# Editing an antibody Fv against the flagellar rod protein FlaI

The target was the flagellar rod protein FlaI from Vibrio.

Target sequence: MHLRSEFEQLLDVFCEVNHNMSDCLIQEEIDTEEITSLVDTREQLLQKLLQLISQNGQLASLDKWQNAIEETQAIAGLMQEKTNQIGLSLRKYQHGKRSVQQYRKFI

Starting Fv, numbered sequentially along each chain: VH: EVQLVQSGAEVKKPGSSVKVSCKASGYTFTSGTIHWVRQAPGQGLEWIGEIFPILDTANYNQKFKDRATLTVDKSTSTAYMELSSLRSEDTAVYYCARSVLRPEKRHAFDIWGQGTLVTVSS VL: DIQMTQSPSSVSASVGDRVTITCKASQGSYKKLAWYQQKPGKSPKLLIYAANNLQSGVPSRFSDSGSGTDFTLTISSLQPEDFATYFCQQKYKGVYTFGGGTKVEIK

Structure prediction before any mutation:
């Protein structure tokens, strides 16, 4: 599989997971099992995306990657605001937030 | 248009293994999850496990985790279920099924394969 | 272990009848429930997911409801094509469990 094509496929799913997380977090009653599952899935996708960027740093220059990182940061803020309502499962998100910040220099 | 097409019926001896294939078409294979479900003759449905093709990660029903192996080939949009150490009670129709990623629908299997009969007899 | 108990195991009904099928779970929620229809020799077909959301192409005579872990499927006016076996199913903590099925028969 071409490296750029694999990156774009992973990124499409990553963005879909972000949208699903946003939709969960704006609900009046937040499904904590669902949001925990989405967080775990997004973290695994992020690790694969970062691995591909380590192989070809130009991938981090893509607009879609830049926009996805900005959306990820917005969701991190929303999750922080909702932490008391959602409980302990969202505290695992702190790891993903730090990983994304390591690559903010590419925005 | 969206289809899951499974491999043909198999007859197996006790102690052997079977590998059933499930070829997806009409949608982006990596945008959903593939589940495996079996139905013994005249019986209900039993979930075996799921595999998420984009991550190549599987989650199994505890009953099957020592004998079932779920894999995918993303280049051919094909999922596989292998069941080892077959016994007569493993005789069943084996289905693959898709779920989408949307939170309200992730628990539901919206597209099913046609089923693969696996018969285990001496 | 999650158990899903469907009742009745079979029901005899006439075209035009209202049919109600119940499903009781030891744990779970109505938001994670799905219903399937299966005709002899055929694959199951999704009818309803996530609290009365009808799958595309499913007639409006199908509906469900839930209270706690007690769920019901209703066919408001039984049609000839509705004679089939019906299964409830849920996802709970990453595990998918089906009910034992309810066979809906003519007469």
């Amino acid at each position: 599989m071409h490296l750029r094509s694999e990156f774009e496929q992973l990124l499409d799913v990553f963005c879909e997971v972000n949208h699903n997380m946003s939709d969960c977090l704006i609900q009046e009653e937040i499904d904590t099992e669902e949001i925990t599952s989405l967080v775990d899935t997004r973290e695994q996708l992020l690790q694969k995306l970062l691995q591909l960027i380590s192989q070809n740093g130009q991938l981090a220059s893509l607009d879609k990657w830049q926009n996805a990182i900005e959306e990820t940061q917005a969701i991190a803020g929303l999750m922080q605001e909702k932490t008391n309502q959602i409980g302990l499962s969202l505290r695992k998100y702190q790891h993903g937030k730090r990983s994304v910040q390591q690559y903010r220099k590419f925005i | 248009e969206v289809q899951l097409v499974q491999s043909g019926a198999e007859v197996k001896k006790p102690g052997s293994s079977v590998k059933v294939s499930c070829k997806a078409s009409g949608y982006t294979f990596t945008s959903g999850t593939i589940h495996w479900v079996r139905q013994a003759p005249g019986q209900g449905l039993e979930w075996i496990g799921e595999i998420f093709p984009i991550l190549d990660t599987a989650n199994y029903n505890q009953k099957f985790k020592d004998r079932a192996t779920l894999t995918v080939d993303k280049s051919t949009s094909t999922a596989y279920m292998e069941l080892s150490s077959l016994r007569s009670e493993d005789t069943a129709v084996y289905y693959c099924a898709r779920s989408v990623l949307r939170p309200e629908k992730r628990h539901a299997f919206d597209i099913w394969g046609q089923g693969t009969l696996v018969t285990v007899s001496s | 272990d999650i158990q899903m108990t469907q009742s009745p195991s079979s029901v005899s009904a006439s075209v035009g009848d209202r049919v109600t099928i119940t499903c009781k779970a030891s744990q779970g929620s109505y938001k994670k429930l799905a219903w399937y229809q299966q005709k002899p020799g055929k694959s199951p077909k999704l009818l309803i997911y996530a609290a009365n959301n009808l799958q595309s192409g499913v007639p409006s005579r199908f509906s469900d409801s839930g209270s706690g872990t007690d769920f019901t499927l209703t066919i408001s006016s039984l049609q000839p094509e509705d004679f089939a076996t019906y299964f409830c199913q849920q996802k709970y903590k990453g595990v998918y469990t089906f009910g034992g099925g309810t066979k809906v028969e003519i007469k």

Nothing was measured experimentally; all structures and binding effects are computational predictions.

## Light Gly94Lys

The first mutant replaced light Gly94, a CDR-L3 residue with no steady target contact, with lysine. In the presence of Gly94Lys, predicted binding appeared enhanced. The lysine found no lasting partner either, so the contacts did not explain the gain. This mutant became the reference, the design on which further edits were made and judged.

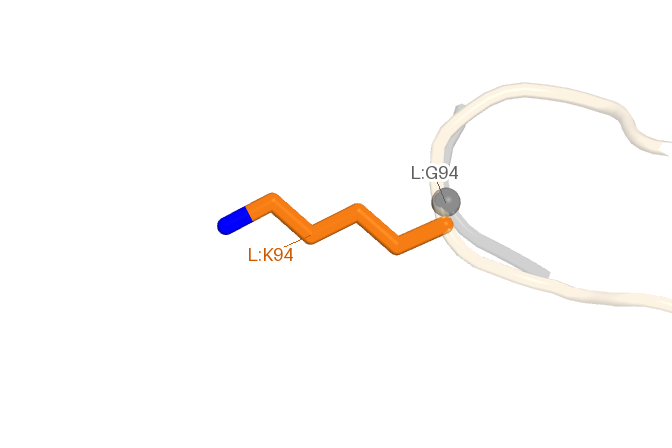
Light Gly94Lys, with the old residue gray and the new one orange; target residues, blue in close-ups, are too distant to appear here. Dashes in these pictures mark polar contacts in a single prediction; the discussion ignores those that don't recur across predictions.

## Heavy Leu101Ala and Arg106Gln

Both edits fell in CDR-H3. Heavy Leu101 had rested against target Glu16 and made a backbone hydrogen bond to Asn20, while heavy Arg106 had formed a salt bridge with target Glu34 and a hydrogen bond to Ser37. Within the binder, the paired change greatly decreased predicted affinity. The mutant could not be placed reliably on the target, and neither edit could be blamed alone.

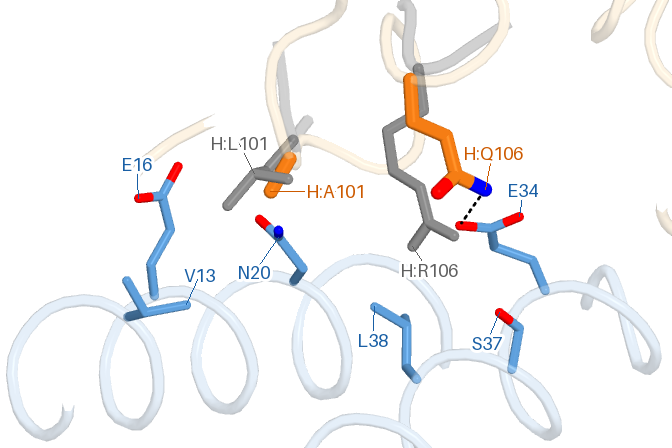
Heavy Leu101Ala and Arg106Gln, with target Val13, Glu16, Asn20, Glu34, Ser37 and Leu38.

## Heavy Leu101Val

Here only heavy Leu101, the partner of target Glu16 and Asn20, was changed. As a variant of the reference, Leu101Val was predicted to be a far weaker binder. No dependable pose emerged. Valine is hydrophobic too, but shorter and branched nearer the backbone, so reach or shape probably mattered.

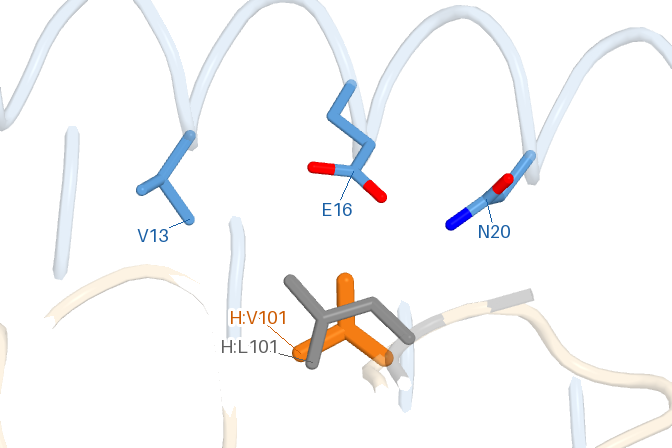
Heavy Leu101Val, with target Val13, Glu16 and Asn20.

## Light Ser29Asn

Light Ser29, in CDR-L1, had no consistent contact with the target. Ser29Asn, applied to this binder, yielded predicted binding about equivalent to the reference. Asparagine also stayed uninvolved, as might be expected of a mild polar exchange outside the interface. The edit was not kept.

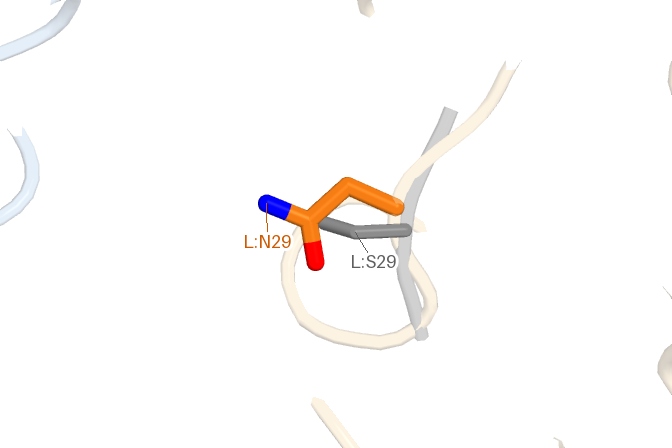
Light Ser29Asn, with no target residue near enough to draw.

## Heavy Leu101His

This edit put histidine where heavy Leu101 had met target Glu16 and Asn20. With Leu101His made, binding was expected to be much poorer. The bound arrangement was uncertain, but a flat, polar ring plausibly could not reproduce leucine's aliphatic packing. Leucine stayed.

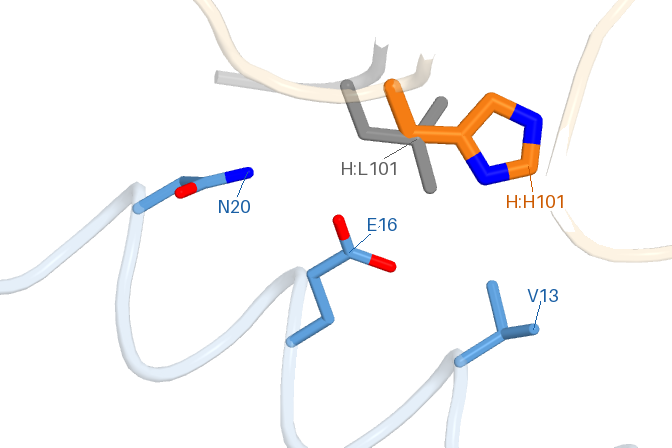
Heavy Leu101His, with target Val13, Glu16 and Asn20.

## Light Gln55Asp

Light Gln55, in CDR-L2, had no regular target partner. In the presence of Gln55Asp, modelled binding appeared enhanced, and the mutant became the reference.

The aspartate had no partner either, but contacts shifted elsewhere. Heavy Thr30 gained a hydrogen bond to target Gln9, heavy Phe52 and Leu101 settled against target Val13, and heavy Pro103 left target Cys24 and Glu34. The benefit may have come indirectly, through altered seating of the Fv.

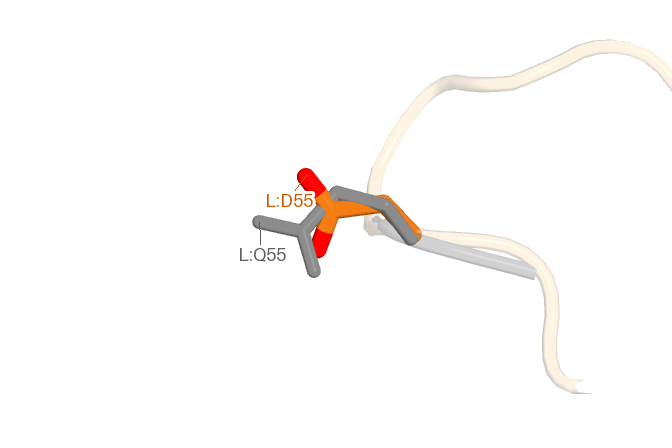
Light Gln55Asp, with the old binder laid onto the new pose and no target residue in drawing range.

## Heavy Thr30Pro

Heavy Thr30, in CDR-H1, had supplied the hydrogen bond to target Gln9. Within the binder, the Thr30Pro change decreased computed affinity. Proline, which lacks a hydroxyl and a backbone NH, made no steady contact. Heavy Phe52 and Leu101 lost target Val13, and heavy Pro103 traded target Asp23 for Cys24 and Glu34, suggesting that the previous shift was largely undone.

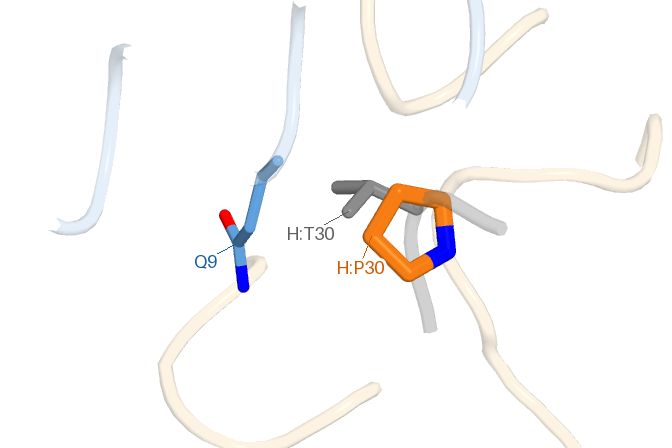
Heavy Thr30Pro, with target Gln9.

## Heavy Ile54Asp and Leu101Gln

Heavy Ile54, in CDR-H2, had covered target Leu10, Val13 and Leu45, and heavy Leu101 had engaged target Val13, Glu16 and Asn20. As a variant of the reference, the double mutant was a far weaker binder in the prediction, with no trustworthy pose. Placing charged or polar groups against hydrophobic surface was probably costly, although each edit's share was unknown.

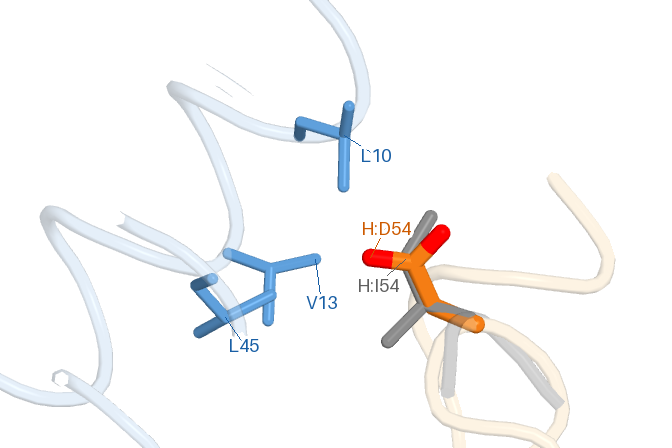
Heavy Ile54Asp, laid onto the earlier design's pose, with target Leu10, Val13 and Leu45.

## Heavy Arg106Gln

In this reference, heavy Arg106 lay against target Asn20, hydrogen-bonded to it and formed a salt bridge with Glu34. Arg106Gln, applied alone, yielded a much looser binder in the model.

Glutamine only grazed target Glu34. Heavy Thr30 also lost its bond to target Gln9, and heavy Phe52 and Leu101 came off target Val13. A shorter, neutral side chain cannot preserve the salt bridge, which may have steadied the wider interface.

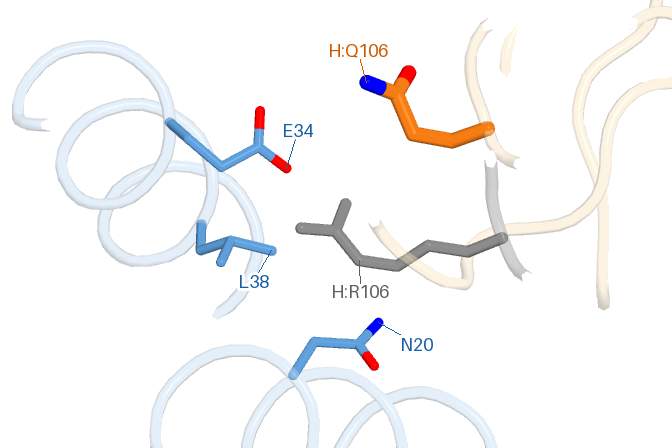
Heavy Arg106Gln, with target Asn20, Glu34 and Leu38.

## Heavy Leu55Ile and Arg106Gln

Heavy Leu55, in CDR-H2, had nestled against target Gln44, Leu45 and Lys48, while heavy Arg106 had held target Asn20 and Glu34. With both edits made, binding was expected to be far poorer. No reliable complex was obtained. Arg106Gln alone had already caused a large predicted loss, so this mutant said little about isoleucine.

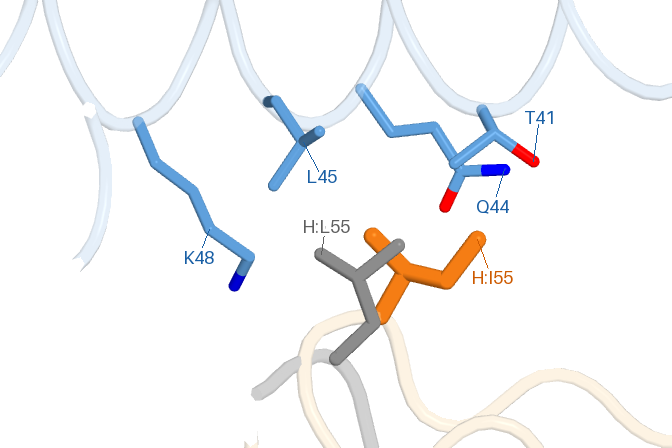
Heavy Leu55Ile, with target Thr41, Gln44, Leu45 and Lys48.

## Heavy Pro103Gly

Heavy Pro103, in CDR-H3, had leaned on target His19, Asn20 and Asp23. In the presence of Pro103Gly, predicted binding appeared enhanced, and the edit joined the reference.

Glycine made a backbone hydrogen bond to target Asn20. Neighbouring heavy Arg102 gained packing and a salt bridge with target Glu16, plus a hydrogen bond to His19, while heavy Leu101 gave up its contact with target Glu16. Removing the proline ring probably freed the loop to align these polar groups.

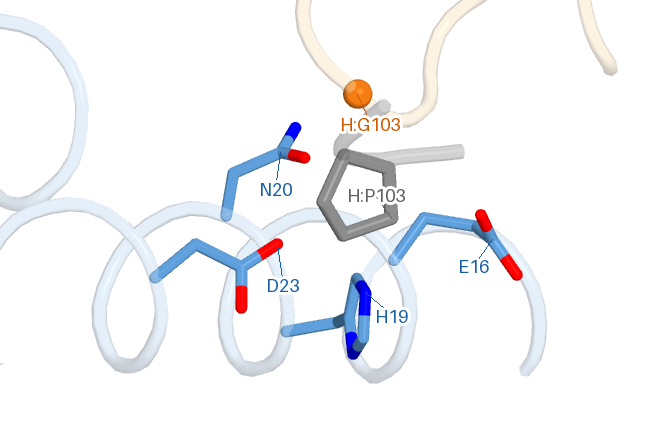
Heavy Pro103Gly, with target Glu16, His19, Asn20 and Asp23.

## Heavy Thr30Ala and light Lys32Arg

Heavy Thr30 had bonded to target Gln9, and light Lys32, in CDR-L1, had formed salt bridges with target Asp31 and Glu34. Within the binder, the two changes decreased predicted affinity.

Alanine only brushed target Gln9 and Val13, while arginine paired with target Asp31 and Glu33. Light Lys93 gained a backbone hydrogen bond to target Glu33, and heavy Ile54 lost target Leu45. The missing hydroxyl, the redirected charge or both could have been responsible.

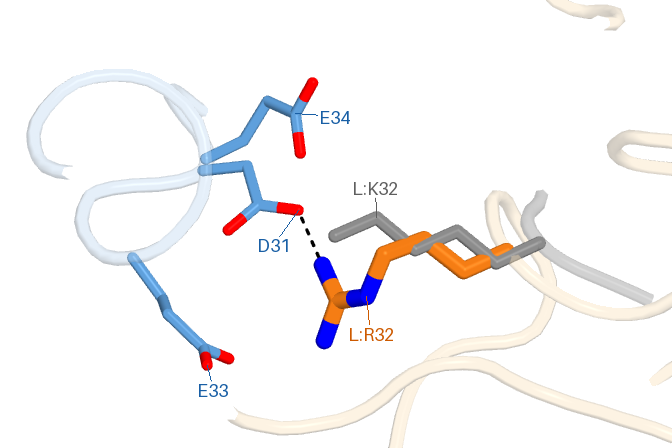
Light Lys32Arg, with target Asp31, Glu33 and Glu34.

## Heavy Arg102Asp and Arg106Gln

Heavy Arg102 had engaged target Glu16 and His19, and heavy Arg106 target Asn20 and Glu34. As a variant of the reference, this mutant was computed to be a weaker binder. Glutamine hydrogen-bonded to target Asn20, but aspartate brought a negative charge close to target Glu16. Repulsion and the lost salt bridges were likely causes, though their effects could not be separated.

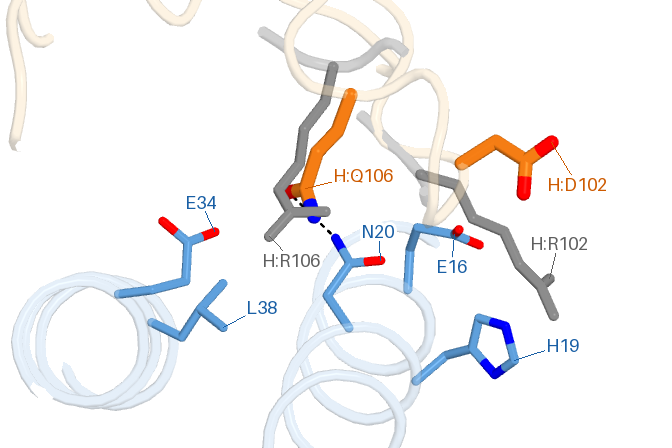
Heavy Arg102Asp and Arg106Gln, with target Glu16, His19, Asn20, Glu34 and Leu38.

## Heavy Leu55Met

Methionine replaced heavy Leu55, which had sat against target Gln44, Leu45 and Lys48. Leu55Met, applied to this binder, yielded looser predicted binding. The same residues were touched, so the contacts did not explain the loss; perhaps the more flexible methionine cost more to hold in place.

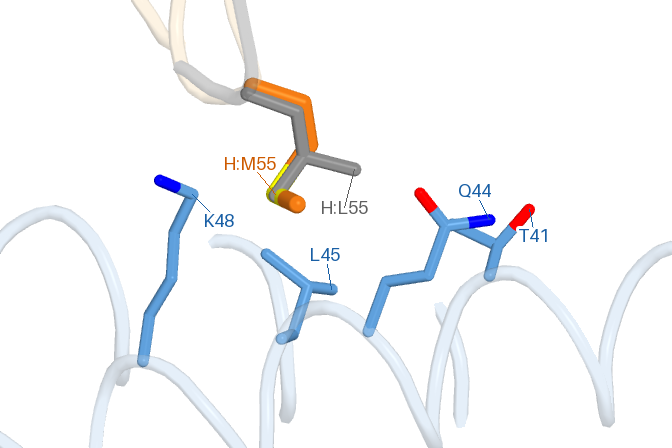
Heavy Leu55Met, with target Thr41, Gln44, Leu45 and Lys48.

## Heavy Phe52Leu and Arg102Phe

Heavy Phe52, in CDR-H2, had touched target Val13, and heavy Arg102 had paired with target Glu16 and His19. With both edits made, binding was expected to be poorer.

Leucine made no stable contact, while the new phenylalanine spread over target Val13, Glu16, Val17 and Asn20. Light Lys32 gained a salt bridge to target Glu33, but heavy Ile54 lost target Leu45, and heavy Leu101 lost target Val13 and Asn20. Aromatic packing may have been a poor trade for the polar bonds, although neither edit was tested alone.

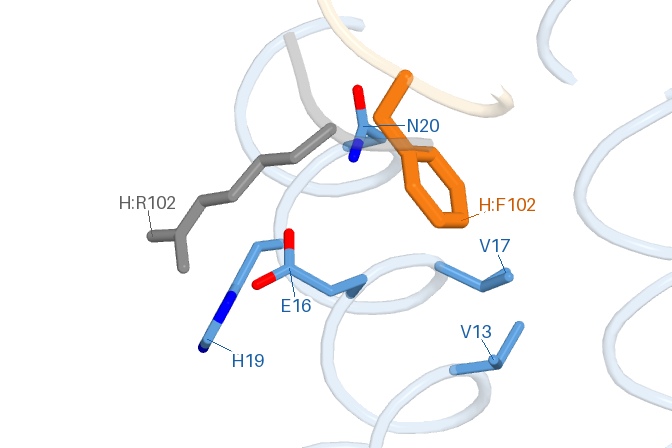
Heavy Arg102Phe, with target Val13, Glu16, Val17, His19 and Asn20.

## Heavy Phe52Leu and light Leu33Phe

This mutant again changed heavy Phe52, beside target Val13, together with light Leu33, a CDR-L1 residue without steady target contact. In the presence of both edits, modelled binding appeared enhanced, and both were kept.

Heavy Leu52 just reached target Thr41, and light Phe33 found no lasting target partner. The contacts did not account for the gain, and neither edit could be credited alone. The result did suggest that Arg102Phe had been the liability in the preceding mutant.

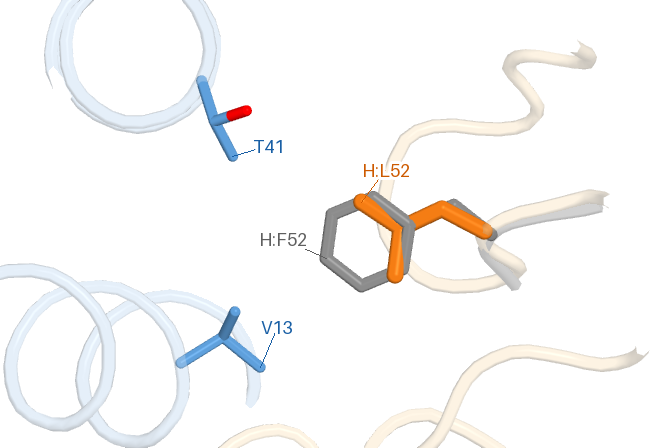
Heavy Phe52Leu, with target Val13 and Thr41.

## The final design

The last mutant was the best overall and was predicted to bind far better than the start, with a confidently modelled interface. It carried heavy Phe52Leu and Pro103Gly, and light Leu33Phe, Gln55Asp and Gly94Lys.

Final sequence: VH: EVQLVQSGAEVKKPGSSVKVSCKASGYTFTSGTIHWVRQAPGQGLEWIGEILPILDTANYNQKFKDRATLTVDKSTSTAYMELSSLRSEDTAVYYCARSVLRGEKRHAFDIWGQGTLVTVSS VL: DIQMTQSPSSVSASVGDRVTITCKASQGSYKKFAWYQQKPGKSPKLLIYAANNLDSGVPSRFSDSGSGTDFTLTISSLQPEDFATYFCQQKYKKVYTFGGGTKVEIK

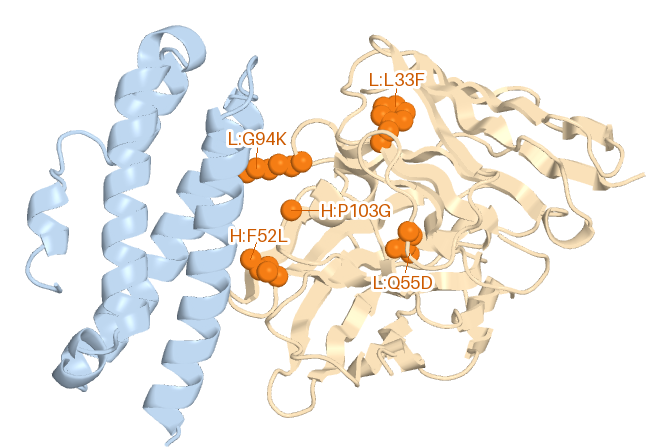
The final complex, with the target pale blue, the binder pale orange and side chains that differ from the start as orange spheres.

## What the predictions favored against FlaI

The predictions favored aliphatic side chains against the target's helices: heavy Ile54 on target Leu10, Val13 and Leu45, heavy Leu55 on target Gln44, Leu45 and Lys48, and heavy Leu101 on target Val13.

They also favored positive charges facing the target's acids: heavy Arg106 at target Glu34, heavy Arg102 at target Glu16, and light Lys32 at target Asp31 and Glu34. Flexible glycine suited heavy position 103, joining heavy Leu101 and Arg106 in hydrogen bonding to target Asn20, while heavy Thr30 bonded to target Gln9. Light Asp55 and Lys94 helped without steady contact.

The single edits to avoid most were valine or histidine at heavy 101 and glutamine at heavy 106, followed by methionine at heavy 55 and proline at heavy 30. Paired edits argued, less directly, against a charge at heavy 54 and against replacing heavy Arg102 with an acidic or aromatic side chain.